Nanobody substitutions against an Hpt domain-containing protein

The target is an Hpt domain-containing protein from unclassified Sarcina, possibly just one domain of it.

Target: MGLTISEFYSRTGGNYQEVISHLADEKRVARFLKMFLSDPSFESLEEALEQGNVQEAFRAVHTLKGVCLNMGFSGLYKECNKVTEDLRSGNLEAGMQNMPALRQRYRSIVESIGQLDQV

Starting nanobody, numbered sequentially like the target: EVQLLESGGGLVQPGGSLRLSCAASGRVTSIWIMAWFRQAPGKERELVSEIWRGGSTYYADSVKGRFTISRDNSKNTLYLQMNSLKPEDTAVYYCNALVIDDSGSGFYWGQGTLVTVSS

A model of the two together, with the target as the first chain:
Amino acid sequence: MGLTISEFYSRTGGNYQEVISHLADEKRVARFLKMFLSDPSFESLEEALEQGNVQEAFRAVHTLKGVCLNMGFSGLYKECNKVTEDLRSGNLEAGMQNMPALRQRYRSIVESIGQLDQV
Amino acid sequence: EVQLLESGGGLVQPGGSLRLSCAASGRVTSIWIMAWFRQAPGKERELVSEIWRGGSTYYADSVKGRFTISRDNSKNTLYLQMNSLKPEDTAVYYCNALVIDDSGSGFYWGQGTLVTVSS
């Protein structure tokens, strides 16, 4: 038996009522959660950091941060915010030092989405 | 600062076609999802179609096979090709998008463009 969307948000600490108020209904929330698994921002962030491309890394993590805010992924949002601010100031080293925590939160969200009841 | 501007509405006979456009203006880092909603007189606003940044799409059952959503990420512009129009498609069509800009992120709405399908 998999998770409901409500159980997903209870486990991840997000405010489901706030999220659904932005997205109109639960079916749209489910589609957004599924599409998050396909969003390229995390992969783009990793690639840009590997190449030392601070501008592309900033664009990727800033996008991921915005998605997390509106999807109610509070833990991942906080880690994305730290890296966003490091890269905004041009501090690639600090951004890379904060990436392990971001990766951990990202994998946790992806795993939790994978436990949702199939629709 | 960020604005969504719809265009392309008008009066058309049943069976006809229209192409709607929605352009995002202002400082935009990225747009994660763009969507068309519509609201007929006396009815609740309903989702027509949406398209994610990666190209995945969704269509309401009432428009499948007749409407095609697309986006041009280089221009931050959303399109809706509407074919085989019916009187039931008469509505104000609204653009909706999750926009990430310099200062933050959020959902934006356009002002709407009227589509009238009438003999």

All structures and binding outcomes here are computed predictions, not measurements.

The first mutant is S105Y, in CDR3, where the serine rests on target G66 and hydrogen bonds to its backbone and to N70. Carrying S105Y, the binder is predicted to attach far less firmly. No reliable pose emerges, perhaps because a ring cannot fit where serine approaches the helix so closely.

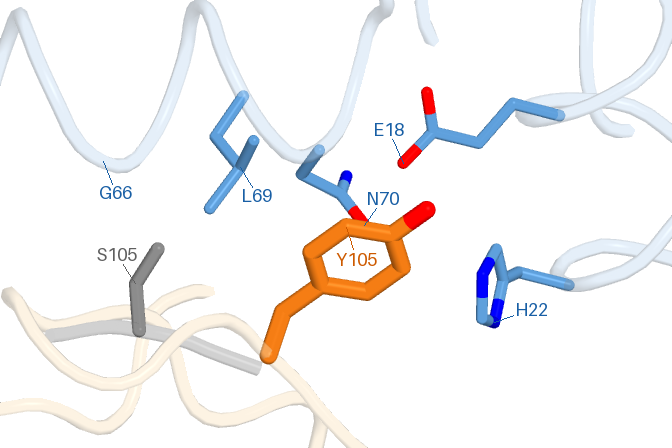
S105Y near target H22, G66 and N70, with the old side chain gray, the new one orange and target residues blue. Dashes in these pictures mark polar contacts in a single prediction; a bond that most other predictions lack is treated as absent in the text.

S30L replaces a CDR1 serine that hydrogen bonds to target T63. In this variant, predicted recognition improves. Leucine packs against T63 instead, binder I33 reaches target M35, and binder W52 trades target R31 and F32 for S38 and D39. The gain may come from nonpolar contact with the threonine or from that wider settling. S30L becomes the working design.

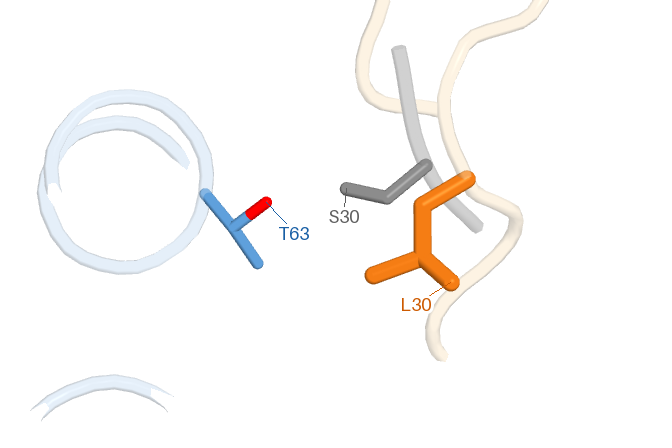
S30L beside target T63.

S105A/F107N changes the CDR3 serine along with a phenylalanine that lies against target H22, L23, F32 and N70. Against the working design, the pair is predicted to make a much poorer binder. A105 touches only target L69, N107 keeps only H22, and binder W32 loses target D39. Lost hydrogen bonds and lost aromatic packing could both contribute.

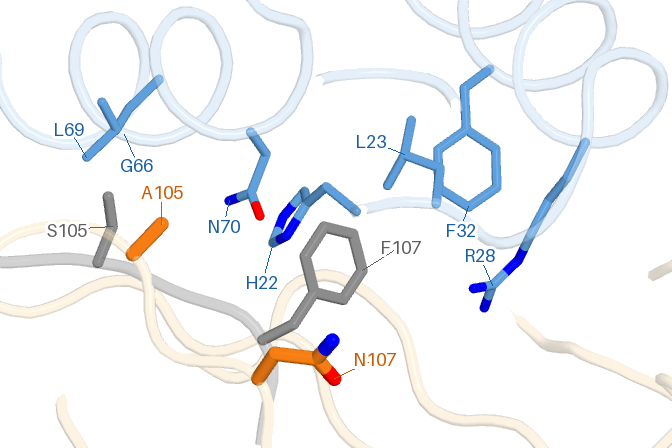
S105A/F107N with target H22, L23, F32, G66, L69 and N70.

Y58F removes the hydroxyl from a CDR2 tyrosine that leans on target R31. With it, the binder is expected to hold about as firmly. Phenylalanine makes the same contact, suggesting that the ring is sufficient. The working design keeps tyrosine.

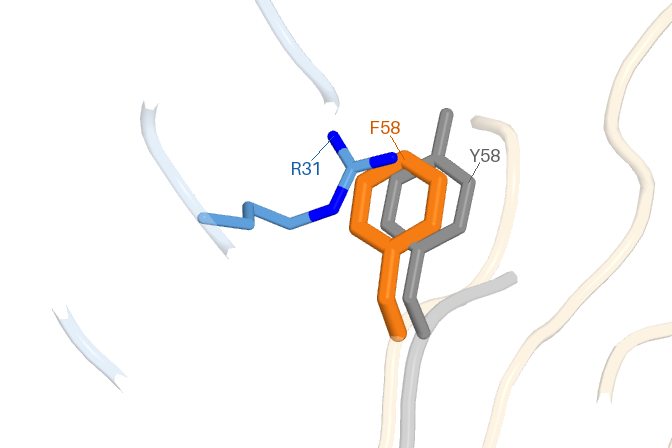
Y58F beside target R31.

G106L puts a side chain on a CDR3 glycine that only grazes target N70. Modelled recognition is far poorer. Leucine finds no stable partner, while binder W32 and I33 both lose target M35. The loop may need glycine's flexibility or small size to sit properly.

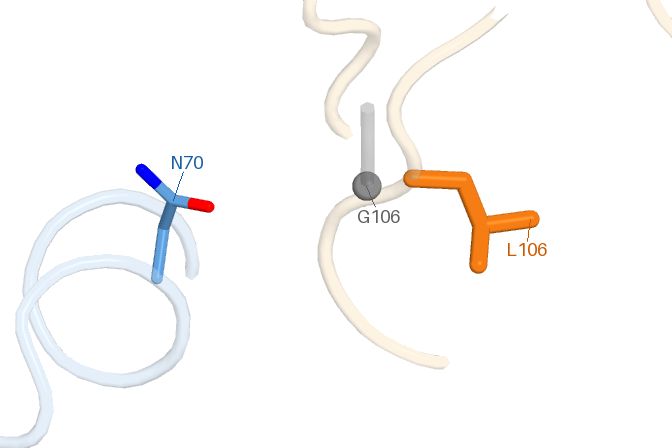
G106L near target N70.

W52Y swaps a CDR2 tryptophan that covers target M35, S38 and D39. The substitution is predicted to leave a poorer binder. Tyrosine keeps M35 and hydrogen bonds to D39, but S38 is lost, as is the contact between binder L30 and target T63. The new bond apparently cannot make up for a smaller ring.

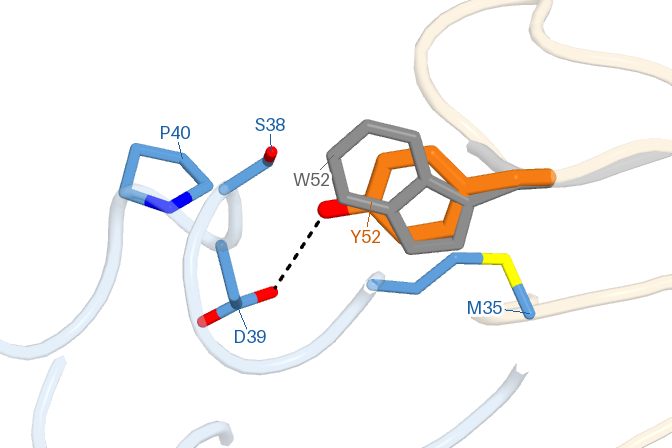
W52Y with target M35, S38 and D39.

W32F changes the CDR1 tryptophan that packs against target F32, M35, D39 and V67 and hydrogen bonds to D39. Carrying it, the binder is predicted to attach much less firmly. The new phenylalanine touches only D39 and cannot donate a side-chain hydrogen bond. Both the breadth of the indole and its NH probably matter.

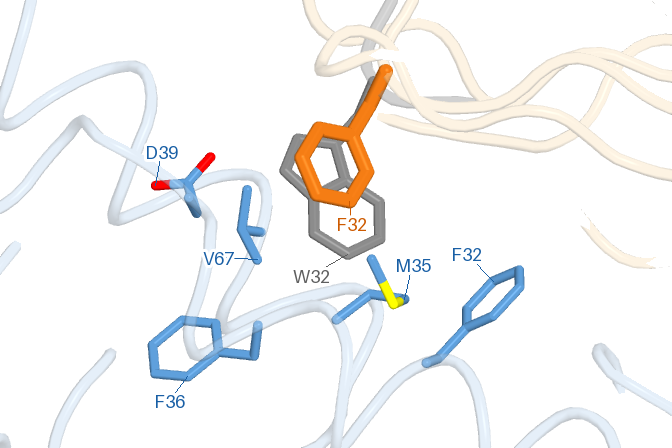
Binder W32F with target F32, M35, F36, D39 and V67.

Y58F/D101L combines the change at the ring on target R31 with replacement of a CDR3 aspartate whose backbone bonds to target H62. Predicted recognition is about equal to the working design's. Both contacts survive, as one might expect when one uses the ring and the other the main chain. Binder L30 leaves target T63 without evident cost. Neither substitution is kept.

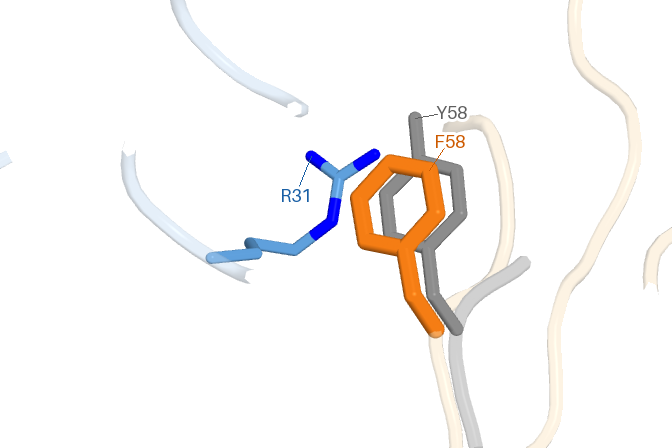
The Y58F substitution beside target R31.

W32N puts a small amide in place of the tryptophan spanning target F32, M35, D39 and V67. Against the working design, this is predicted to be a far weaker binder. The pose shifts, N32 bonds to target N70, and binder R53 leaves target P40. A polar group alone seems unable to anchor this largely hydrophobic patch.

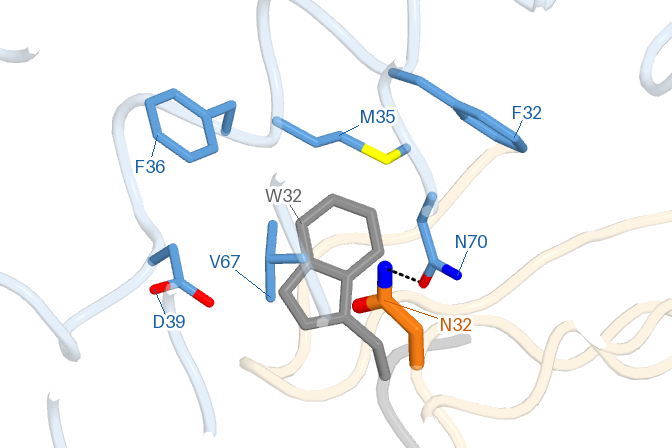
W32N with target F32, M35, D39, V67 and N70.

S105R replaces the serine bonded to target G66 and N70 with a long, positive side chain. The binder is expected to hold less firmly. Arginine makes no lasting contact, and the backbone bond from binder D101 to target H62 disappears. It likely fits poorly in the serine's space and disturbs the loop.

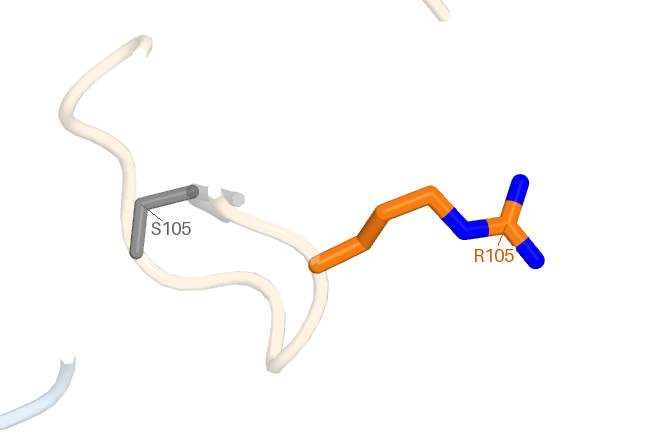
S105R with the old binder laid onto the new pose and no target residue close enough to draw.

G54N/F107H changes a CDR2 glycine with no regular target contact and the phenylalanine on target H22, L23, F32 and N70. In this variant, computed recognition is far poorer. N54 merely brushes target M35 and S38, and H107 retains only H22. The retreat resembles that of N107, suggesting a need for a larger, more hydrophobic ring, though neither substitution is tested alone.

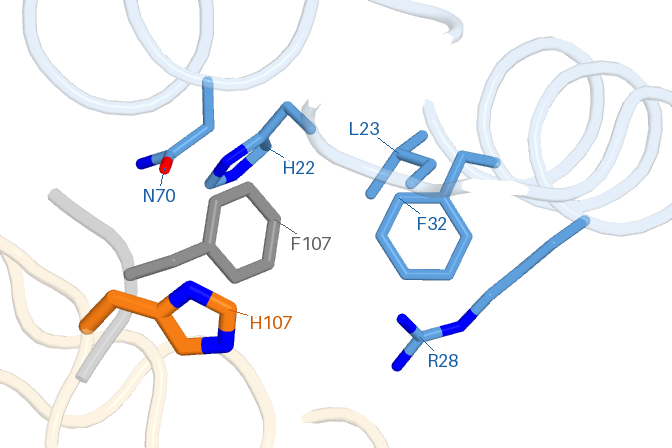
The F107H substitution with target H22, L23, F32 and N70.

I33N/D101T alters a CDR1 isoleucine on target F32 and M35, and the aspartate whose backbone bonds to target H62. The pair is predicted to make a better binder. N33 stays on F32 and gains a hydrogen bond to target R28, while T101 preserves the backbone bond. Binder W52 moves from target S38 and D39 back to R31 and F32. The R28 bond is a plausible cause, but credit cannot be split between the substitutions. Both join S30L in the working design.

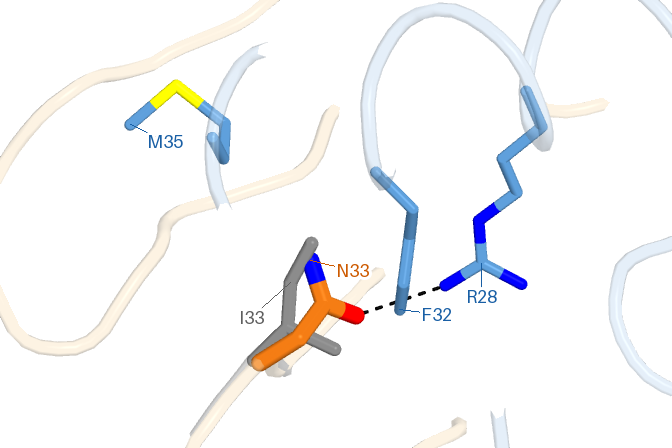
The I33N substitution with target R28, F32 and M35.

W32S/W52L replaces two tryptophans. Binder W32 now sits on target F32, M35, F36, D39 and V67, and W52 on target R31, F32 and M35. Carrying the pair, the binder is predicted to attach far less firmly. The model finds no dependable pose, consistent with the losses seen when either tryptophan is made smaller alone.

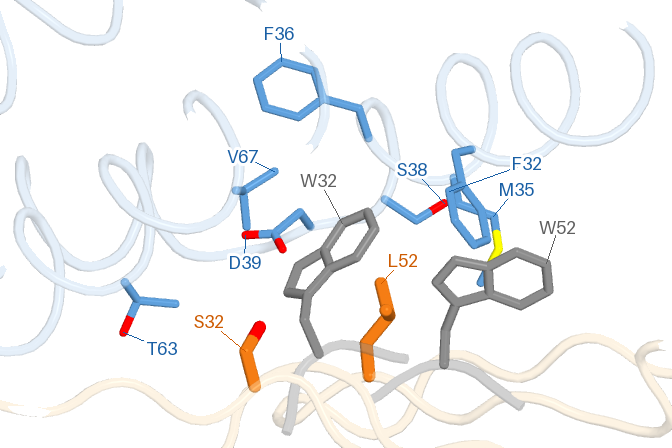
W32S/W52L with target F32, M35, F36, D39 and V67.

F107Y adds a hydroxyl to the ring now resting on target H22, L23 and F32. Predicted recognition is essentially unchanged. Tyrosine keeps H22 and L23, and exchanges F32 for packing on N70 and a hydrogen bond to its backbone. That looks like an even trade, and phenylalanine stays.

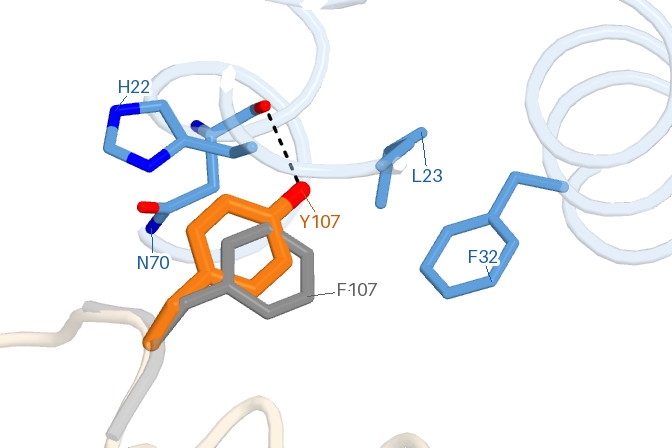
F107Y with target H22, L23, F32 and N70.

Y58F returns on the updated working design, where the tyrosine still contacts target R31. It is predicted to leave binding about the same. The ring again stays on R31, so the hydroxyl seems dispensable in this background too. The substitution is not carried forward.

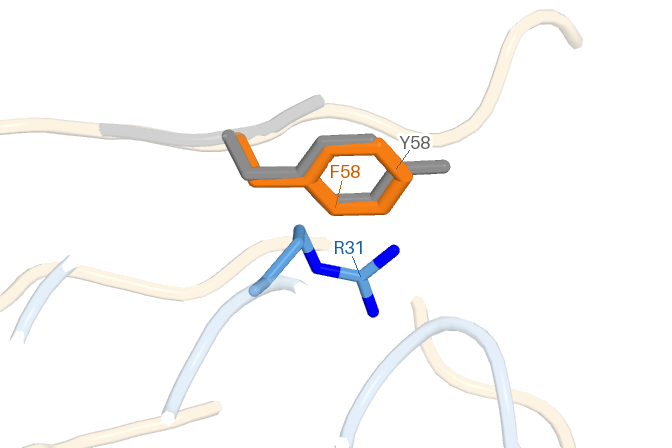
Y58F next to target R31.

S105P puts a rigid residue where serine packs on target G66 and bonds to N70. The binder is expected to attach less firmly. Proline touches target H22 instead, and the loop's bonds rearrange: binder G106 takes N70, and binder D102 takes target H62 from T101. These replacements apparently do not match the original arrangement.

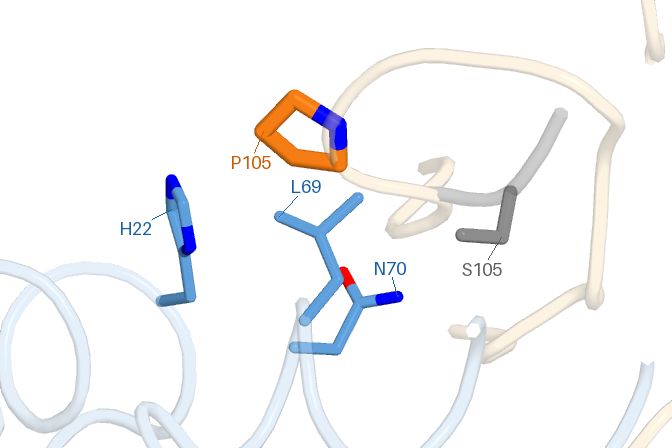
S105P with target H22, L69 and N70, the old binder laid onto the new pose.

W52F/S105L changes the tryptophan on target R31, F32 and M35 together with the serine on G66 and N70. Modelled recognition is far poorer. F52 loses R31, and L105 touches G66 and N70 without a hydrogen bond. The binder's T101 also loses target H62. Other single substitutions at both positions are unfavorable, so either could contribute.

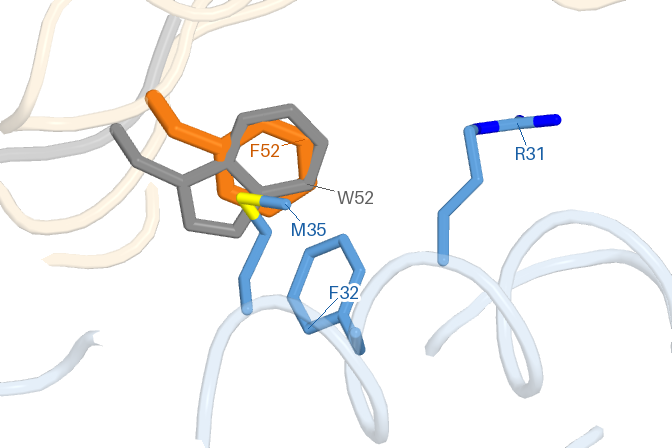
The W52F substitution with target R31, F32 and M35.

S105D introduces a negative charge at the serine that contacts target G66 and bonds to N70. Against the working design, it is predicted to give a poorer binder. Aspartate keeps G66 but loses the N70 bond. Being short and polar is seemingly not enough, and serine's compact hydroxyl may be what the site needs.

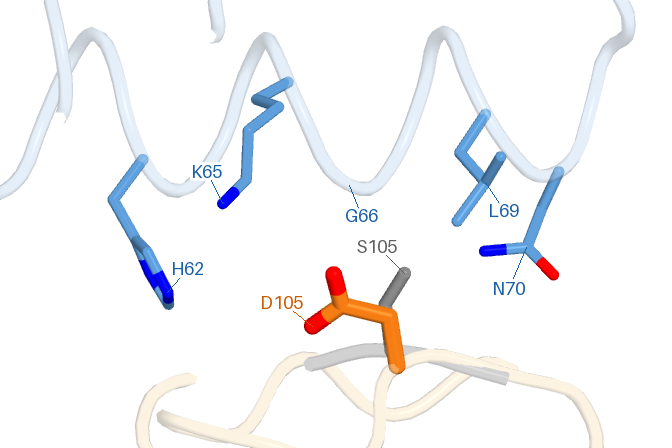
S105D with target H62, K65, G66, L69 and N70.

The best design overall is S30L/I33N/D101T, with a confidently modelled interface and much better predicted binding than the start.

Final nanobody: EVQLLESGGGLVQPGGSLRLSCAASGRVTLIWNMAWFRQAPGKERELVSEIWRGGSTYYADSVKGRFTISRDNSKNTLYLQMNSLKPEDTAVYYCNALVITDSGSGFYWGQGTLVTVSS

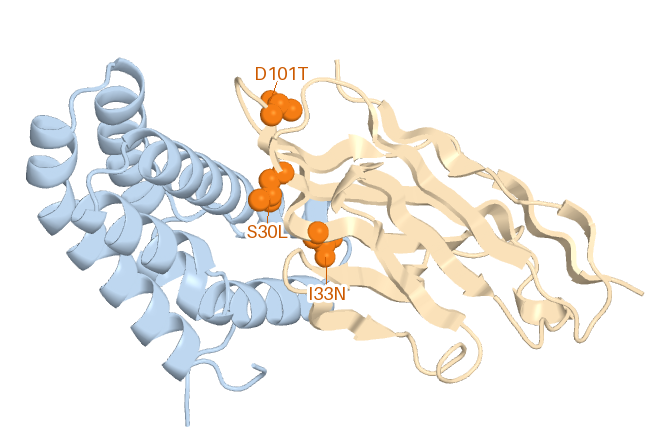
The final complex, with the target pale blue, the binder pale orange and side chains that differ from the start as orange spheres.

For this target, the predictions favor large aromatics on the helical surface around its F32 and M35. That means tryptophan at binder 32, which also bonds to target D39, tryptophan at 52, and phenylalanine or tyrosine at 107 against target H22 and L23. Toward target G66 and N70, they favor serine at binder 105 and glycine at 106.

Target R28 takes polar partners in binder N33, E50 and N96, with E50 also pairing with target R31. Binder R53 pairs with target D39. Of these binder positions only 33 is varied, and its asparagine is favored in combination with T101. Leucine is preferred to serine at binder 30, either tyrosine or phenylalanine serves at 58, and 101 appears tolerant because it binds through its backbone. The changes to avoid, by these predictions, are shrinking either tryptophan, putting a smaller polar residue at 107, and adding bulk, charge or rigidity at 105 or bulk at 106.